# Redesigning an antibody Fv against ribonuclease VapC

The target was ribonuclease VapC from Actinomycetes: MALRIVVDPNVWIAALITDKDDAATVLVARAVLAGDVTAVVSPHLLAELASVLARPKLRRWITPEDAAALVSDLTAIGEPHADPADPPARCRDPKDDYLVALAEAAGALLVTGDGDLLEMEGPKPPTVTPRGLLELLRP

The starting Fv, with heavy (HC) and light (LC) chains each numbered sequentially: VH: QVQLVQSGAEVKKPGASVKVSCKAFGYNWFFSPAHWVRQAPGQGLEWVGWIRPFFSSTNYAQKFQGRVTMTRDTSISTAYMELSRLRSDDTAVYYCARINAPEGKRHIWGQGTMVTVSS VL: DIQMTQSPSSVSASVGDRVTIACRASESVGDEVNWYQQRPGKAPQLLIYAVSDQSSGVPSRFSGSGSGTDFTLTINSLQPEDFATYYCQQDYNPRVTFGGGTKLEIK

Co-folded model of the target and the binder:
């Protein structure tokens, strides 16, 4: 059975805009697409990804067609999961509360580069960087 | 070292097909469109199309619709362009390139592959 | 597809001259215009991207300007190595197009 993860939308953004083929975000993205890990997705997560990809600053990096294709592909290949109702307020940025709640409810590993989420105290889902995930995947 | 390395020159007869390869090194090829551009002797640059390795999605110039097929092998970071039903005016140098890239990404050209179509 | 009309098709000039090459798009391409230099027998090399930004290592005598549909490459004080063919290119549309080229020859 493939490891189940919730991928922070910003990991996808970083993978798309970096020029380095060995960046941890790129390798995580490729692992999801190869089926080495299972990306858990929800309506809120996919909507947030679409919203982030629509930011005007990103038009220089990502065409609207590429953005739509990524969201469509993740909708098709991801493991669907319902968003928890009324996620507890736990994050410094309240916009991330849904992400933590989703990973927790799905029993999935949260993959993020966000220091606030990585350093969050108290009960939370297992949370790793993209590089940390890759280390867990080594035999 | 960032580069695109293409397969060697080919000589073909009219009606045949040719398949040119382009191997990428040292950059985020998987998430970058791979373009093909050709140049007939003494002529300008002509865009043939692109493939996005991530989706294996393609976009071809209207002139080449029905005659060109672009594929890739992600395990070896290699893009391919196959042009069928060759005719003498397909004689050209065929380049693979990364040329539709946002600010901050490097534009990269392969060395070119000469395809000669003669009877 | 967006047509890129480049003029002149050729120009003769002397070392030290100032040369201007024009490129017109059939519809607005914003600031998504690049300029390439191609020497005989070589692949094209990027000179200018995003209308006016110099690629790494490009001499300051090369400059780009324009907006919307009308774009210009200017070469100040031509050097012997500048005699080559120049192409404009739009990447506003996924279906990339090139201008017809301008051959710059020594007078």
């Amino acid at each position: 059975m493939a490891l189940r993860i919730v991928v922070d939308p910003n990991v996808w953004i970083a993978a798309l805009i970096t020029d380095k083929d060995d960046a941890a975000t790129v390798l995580v993205a490729r692992a999801v697409l190869a089926g080495d890990v299972t990306a858990v997705v929800s309506p809120h997560l996919l909507a947030e990804l679409a919203s982030v990809l629509a930011r005007p600053k990103l038009r220089r990096w990502i065409t609207p067609e590429d953005a739509a294709a990524l969201v469509s592909d993740l909708t098709a290949i991801g493991e669907p999961h319902a968003d928890p109702a009324d996620p507890p307020a736990r994050c410094r940025d309240p916009k991330d509360d849904y992400l933590v709640a989703l990973a927790e409810a799905a029993g999935a590993l949260l993959v993020t580069g966000d220091g606030d989420l990585l350093e969050m105290e108290g009960p939370k889902p297992p949370t790793v960087t993209p590089r940390g995930l890759l280390e867990l995947l080594r035999p | 070292q960032v580069q695109l390395v293409q397969s060697g020159a080919e000589v073909k007869k009219p009606g045949a097909s040719v398949k040119v390869s382009c191997k990428a090194f040292g950059y985020n090829w998987f998430f970058s469109p791979a373009h093909w551009v050709r140049q007939a002797p003494g002529q300008g640059l002509e865009w043939v199309g692109w493939i996005r390795p991530f989706f294996s999605s393609t976009n071809y110039a209207q002139k080449f619709q029905g005659r060109v097929t672009m594929t890739r092998d992600t395990s070896i970071s290699t893009a391919y362009m196959e042009l069928s039903r060759l005719r003498s005016d397909d004689t050209a140098v065929y380049y693979c390139a990364r040329i539709n890239a946002p600010e901050g990404k490097r534009h990269i050209w392969g060395q070119g592959t000469m395809v000669t179509v003669s009877s | 597809d967006i047509q890129m009309t480049q003029s002149p098709s050729s120009v003769s000039a002397s070392v030290g001259d100032r040369v201007t090459i024009a490129c017109r798009a059939s519809e607005s391409v914003g600031d998504e215009v690049n300029w390439y230099q191609q020497r005989p027998g070589k692949a094209p090399q990027l000179l200018i991207y995003a209308v006016s930004d110099q690629s790494s290592g490009v001499p300051s005598r090369f400059s780009g300007s324009g907006s919307g549909t009308d774009f210009t490459l200017t070469i100040n004080s031509l050097q012997p190595e500048d005699f080559a063919t120049y192409y404009c290119q739009q990447d506003y549309n996924p279906r990339v197009t090139f201008g017809g080229g301008t051959k710059l020859e020594i007078k």

All structures and outcomes here were predicted, not measured, and real binding may differ.

## Candidate 1: HC N28T + HC F30W

HC Asn28 hydrogen-bonded to the target backbone at Ala15, Thr18 and Asp19, while HC Phe30 lay against target Arg30 and Leu33. The candidate greatly underperformed the starting design in silico. It had no reliable pose, so the contacts could not reveal which replacement was responsible.

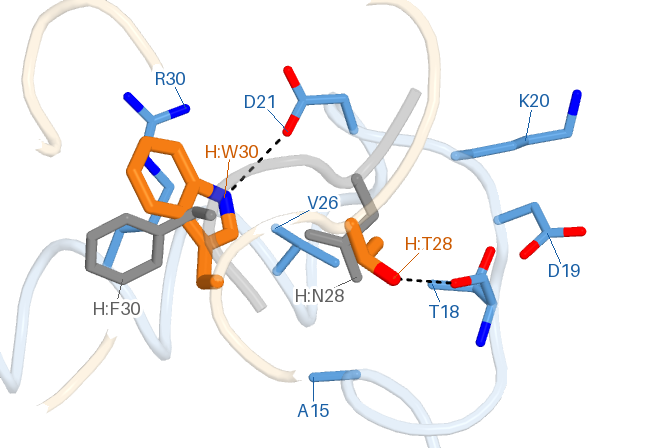
HC N28T + HC F30W near target Ala15, Thr18, Asp19 and Arg30, with old side chains gray, new ones orange and target residues blue. Each close-up shows one of several predicted models, with close polar atoms joined by dashes; the discussion ignores those that don't recur across predictions.

## Candidate 2: HC F54Y + HC A101K

HC Phe54 rested on target Leu33 and Leu70, and HC Ala101 had no stable contact. This was a better predicted binder and became the incumbent. HC Tyr54 kept Leu33 but traded Leu70 for a hydrogen bond to target Asp73, while HC Lys101 reached target Arg60. Either the hydroxyl beside a carboxylate or the longer side chain could have helped.

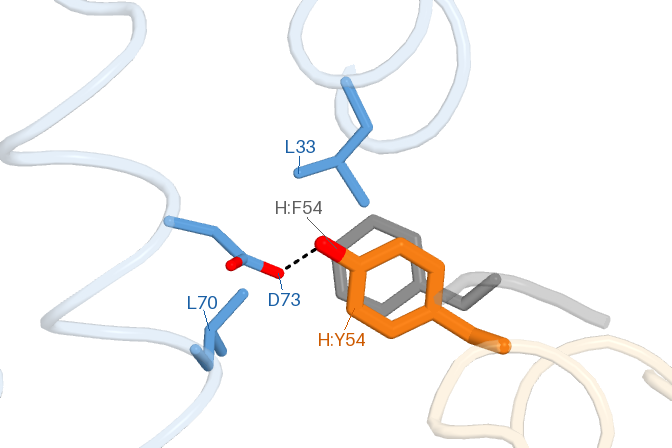
HC F54Y with target Leu33, Leu70 and Asp73.

## Candidate 3: HC Y27H + HC S57K

HC Tyr27 grazed the target's Asp19–Asp21 loop, and HC Ser57 hydrogen-bonded to target Asp66. Together the replacements gave a far poorer predicted binder than the incumbent. Lysine might have complemented the aspartate, but no dependable complex emerged to explain the loss.

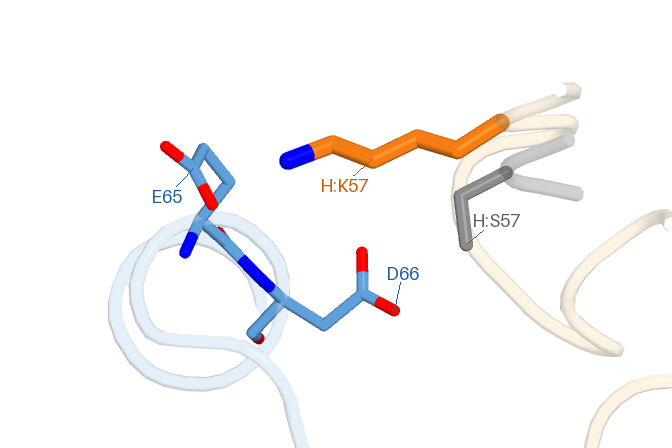
HC S57K near target Glu65 and Asp66, with the variant overlaid on the earlier pose.

## Candidate 4: HC N28D + HC K101L

HC Asn28 held the backbone around target Thr18, and HC Lys101 leaned on target Arg60. The pair underperformed in silico. In a shifted pose, HC Asp28 formed a salt bridge with target Arg30, and HC Leu101 met target Asp19, which lost its salt bridge to HC Arg98. Aspartate lacks asparagine's side-chain hydrogen-bond donor, which probably released the loop.

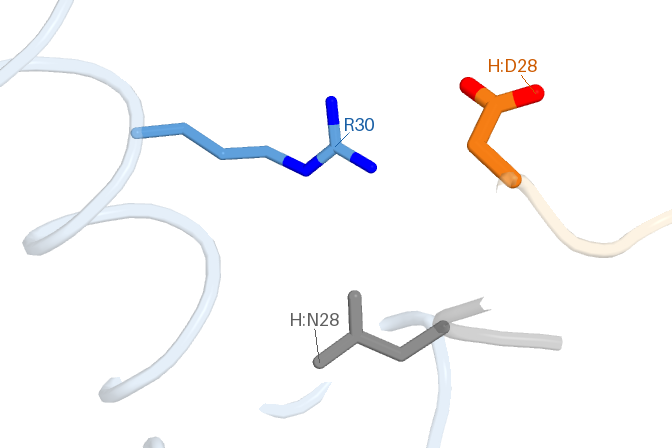
HC N28D with target Arg30, with the old binder overlaid on the new pose.

## Candidate 5: HC F30L + HC F31I

HC Phe30 covered target Arg30, while HC Phe31 sat among target Ala15, Leu16, Ala29 and Leu33. A much poorer predicted binder resulted, and it could not be placed with confidence. Smaller aliphatic side chains may have failed to fill the space the rings occupied.

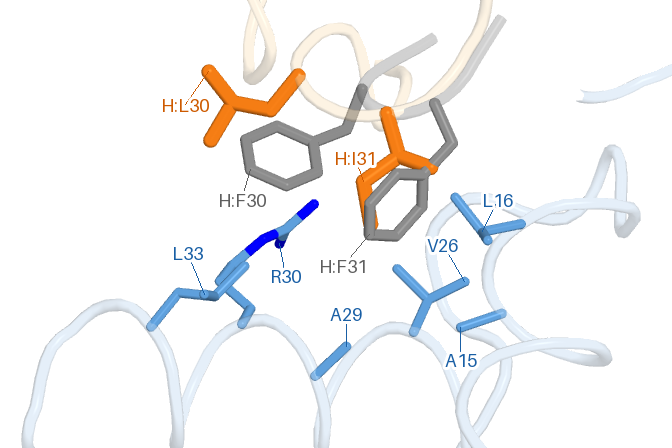
HC F30L + HC F31I near target Ala15, Leu16, Ala29, Arg30 and Leu33.

## Candidate 6: HC N28F + HC F55H

HC Asn28 bonded to the target backbone, and HC Phe55 contacted target Ile62, Asp66 and Leu70. In silico, this candidate underperformed by a wide margin. Its placement was uncertain, though losing the amide and making a packing ring more polar were both plausible costs.

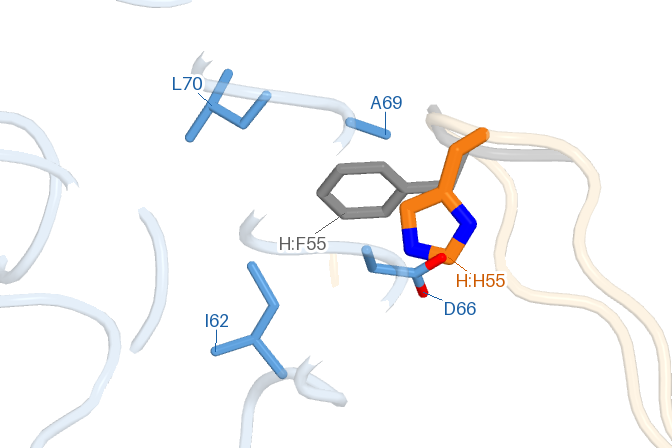
HC F55H near target Ile62, Asp66, Ala69 and Leu70, with the variant overlaid on the earlier pose.

## Candidate 7: HC N28V + HC Y54N

HC Asn28 gripped the target's Asp19 loop, while HC Tyr54 spanned target Leu33 and Asp73. The result was a far poorer predicted binder with no trustworthy pose. Valine's side chain cannot hydrogen-bond, and asparagine lacks tyrosine's reach, so either site may have suffered.

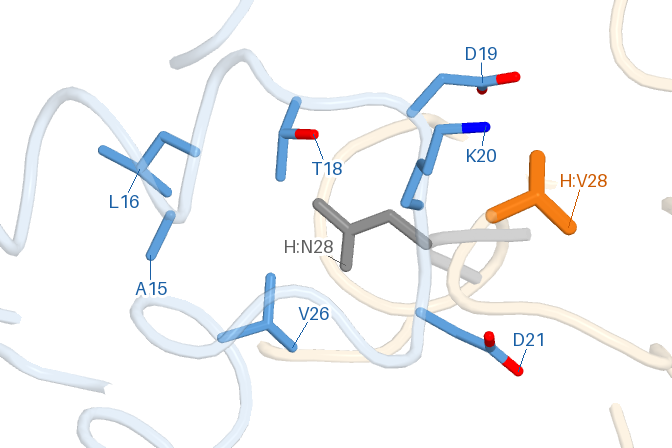
HC N28V near target Ala15, Thr18 and Asp19, with the variant overlaid on the earlier pose.

## Candidate 8: HC N28D + HC N100P

HC Asn28 bonded to the backbone around target Asp19, a residue HC Asn100 only brushed. The candidate underperformed heavily in silico and found no convincing pose. Since HC Asp28 had still allowed a pose in candidate 4, proline may have added a cost by constraining CDR-H3.

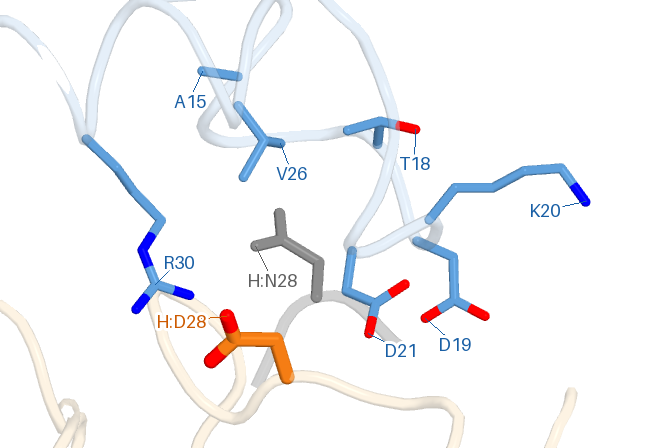
HC N28D near target Ala15, Thr18, Asp19 and Arg30, with the variant overlaid on the earlier pose.

## Candidate 9: HC N28T + HC K101R

In the incumbent, HC Asn28 engaged the target backbone and HC Lys101 lay along target Arg60. This was a poorer predicted binder. The pose moved, leaving HC Thr28 skimming target Asp21 and Arg30, and HC Arg101 close to the like-charged Arg60. Lost hydrogen bonds and repulsion could both have contributed.

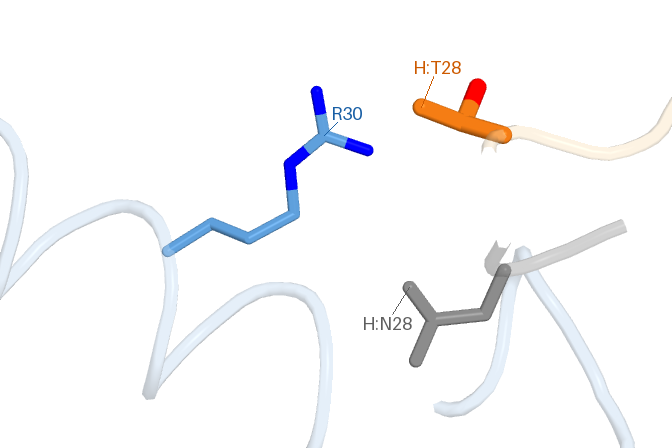
HC N28T with target Arg30, with the old binder overlaid on the new pose.

## Candidate 10: HC P102N + LC P94L

HC Pro102 sat against target Arg60 and Trp61, whereas LC Pro94 had no consistent partner. The candidate greatly outperformed the incumbent in silico, and both replacements were carried forward. HC Asn102 hydrogen-bonded to target Trp61 and the Ile17 backbone, while LC Leu94 covered target Arg60, Trp61 and Ile62. The pair seemed to add polar bonds while handing the packing to the light chain, though neither replacement was tested alone.

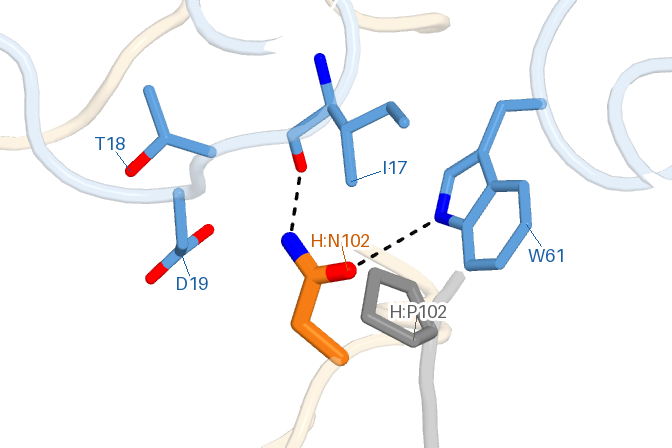
HC P102N with target Ile17, Thr18, Asp19 and Trp61, with the old binder overlaid on the new pose.

## Candidate 11: HC G104S + LC E32Y

HC Gly104 made no lasting contact, and LC Glu32 touched target Arg60. Against the new incumbent, this was a much poorer predicted binder. LC Tyr32 hydrogen-bonded to Arg60 and HC Ser104 found no partner, while HC Asn102 lost its bond to target Ile17. Removing glycine may have reshaped CDR-H3, and the acidic charge may also have been missed.

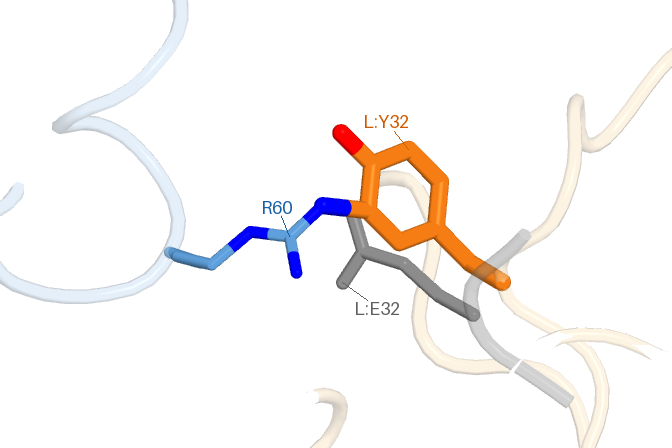
LC E32Y with target Arg60.

## Candidate 12: HC K101R + LC L94M

HC Lys101 and LC Leu94 both contacted target Arg60 and Trp61, with the leucine also reaching Ile62. The pair underperformed sharply in silico. LC Met94 only grazed the target, HC Arg101 brought its charge near Arg60, and HC Arg52 lost its salt bridge to target Asp66. Looser packing and repulsion were likely causes.

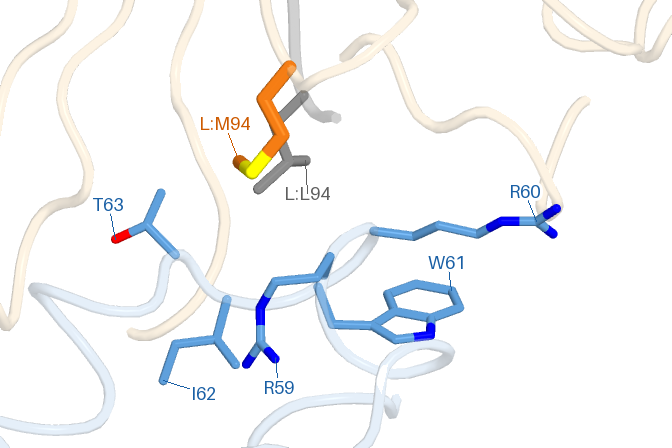
LC L94M with target Arg59 through Thr63.

## Candidate 13: HC F30M + HC Y54I

HC Phe30 lay on target Arg30, and HC Tyr54 touched target Leu33 while bonding to Asp73. These replacements made a far poorer predicted binder. Both new side chains kept those packing partners, but the Asp73 bond vanished, and HC Arg52 and HC Phe55 left target Ile62. Hydrophobic contact alone was apparently insufficient.

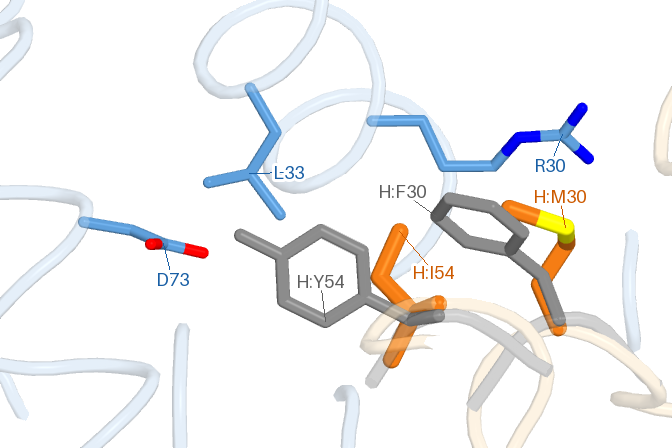
HC F30M + HC Y54I with target Arg30, Leu33 and Asp73.

## Candidate 14: HC F31G + LC D31E

HC Phe31 nestled among target Leu16, Val26, Ala29, Arg30 and Leu33, and LC Asp31 formed a salt bridge with target Arg60. In silico, the candidate greatly underperformed. HC Gly31 scarcely reached Leu16, LC Glu31 had no steady partner, and HC Asn28 lost its backbone bonds. The ring may have helped seat CDR-H1 as well as covering the hydrophobic patch.

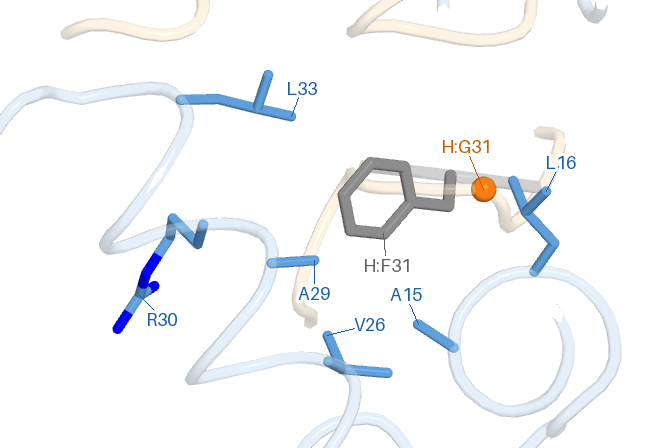
HC F31G with target Leu16, Val26, Ala29, Arg30 and Leu33.

## Candidate 15: HC R52K + LC L94I

HC Arg52 bonded to the target's Trp61 backbone, touched Ile62 and paired with Asp66, while LC Leu94 covered target Arg60 through Ile62. This too was a much poorer predicted binder. HC Lys52 kept only the salt bridge, and LC Ile94 lost stable contact. Shape probably mattered, since lysine lacks the branched guanidinium and isoleucine branches nearer the backbone than leucine.

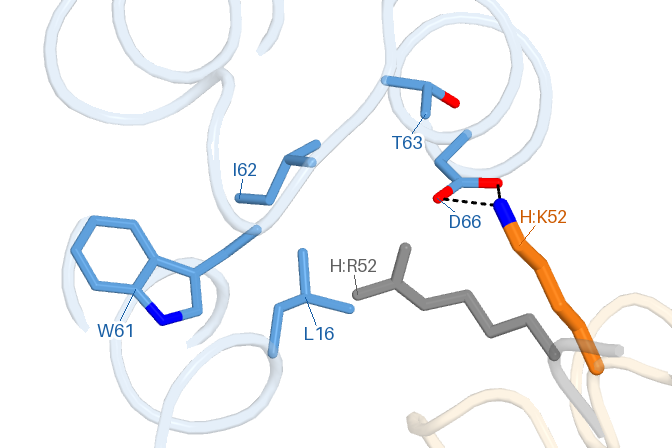
HC R52K with target Trp61, Ile62 and Asp66.

## Candidate 16: HC F55L + HC K101V

HC Phe55 spread across target Ile62, Asp66, Ala69 and Leu70, and HC Lys101 across target Arg60 and Trp61. The candidate underperformed by a large margin in silico. HC Leu55 retained only Asp66, HC Val101 traded packing for a backbone hydrogen bond to Arg60, and HC Tyr54 lost its bond to target Asp73. The smaller side chains probably covered too little surface.

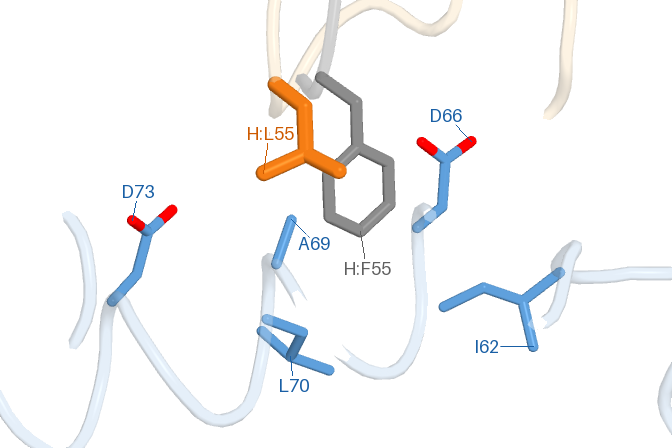
HC F55L with target Ile62, Asp66, Ala69, Leu70 and Asp73.

## What the predictions favored

Candidate 10 was the best design and a far better predicted binder than the start, carrying HC F54Y + HC A101K + HC P102N + LC P94L: VH: QVQLVQSGAEVKKPGASVKVSCKAFGYNWFFSPAHWVRQAPGQGLEWVGWIRPYFSSTNYAQKFQGRVTMTRDTSISTAYMELSRLRSDDTAVYYCARINKNEGKRHIWGQGTMVTVSS VL: DIQMTQSPSSVSASVGDRVTIACRASESVGDEVNWYQQRPGKAPQLLIYAVSDQSSGVPSRFSGSGSGTDFTLTINSLQPEDFATYYCQQDYNLRVTFGGGTKLEIK

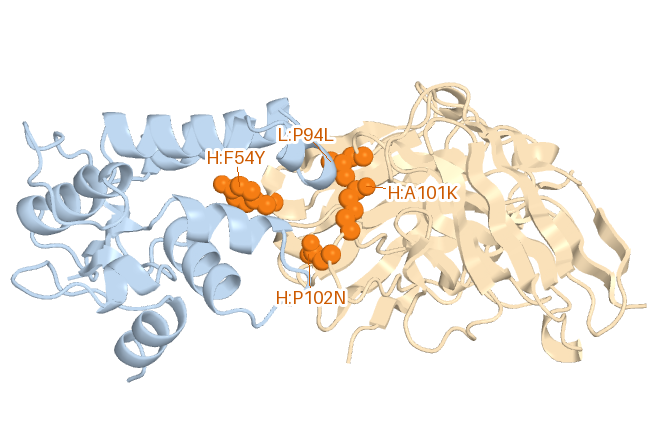
The final complex, with the target pale blue, the binder pale orange and side chains that differ from the start as orange spheres.

In CDR-H1, the predictions favored an amide at HC Asn28 for the target backbone, and rings at HC Phe30 and HC Phe31 for target Arg30 and the adjoining hydrophobic patch. In CDR-H2, they favored HC Arg52 and HC Ser57 at target Asp66, the hydroxyl-bearing ring of HC Tyr54 at target Asp73, and the broad face of HC Phe55 over target Ile62 and Leu70.

Around target Arg60 and Trp61, the preferred model combined packing from HC Lys101 and LC Leu94, hydrogen bonding from HC Asn102, and the acids LC Asp31 and LC Glu32. HC Arg98 and HC Asn100 supplied polar partners for target Asp19.

The predictions argued against replacing HC Asn28, shrinking the aromatic residues, placing HC Arg101 beside target Arg60, or assuming that conservative swaps were harmless. Because all replacements came in pairs, each single-position preference remained an inference.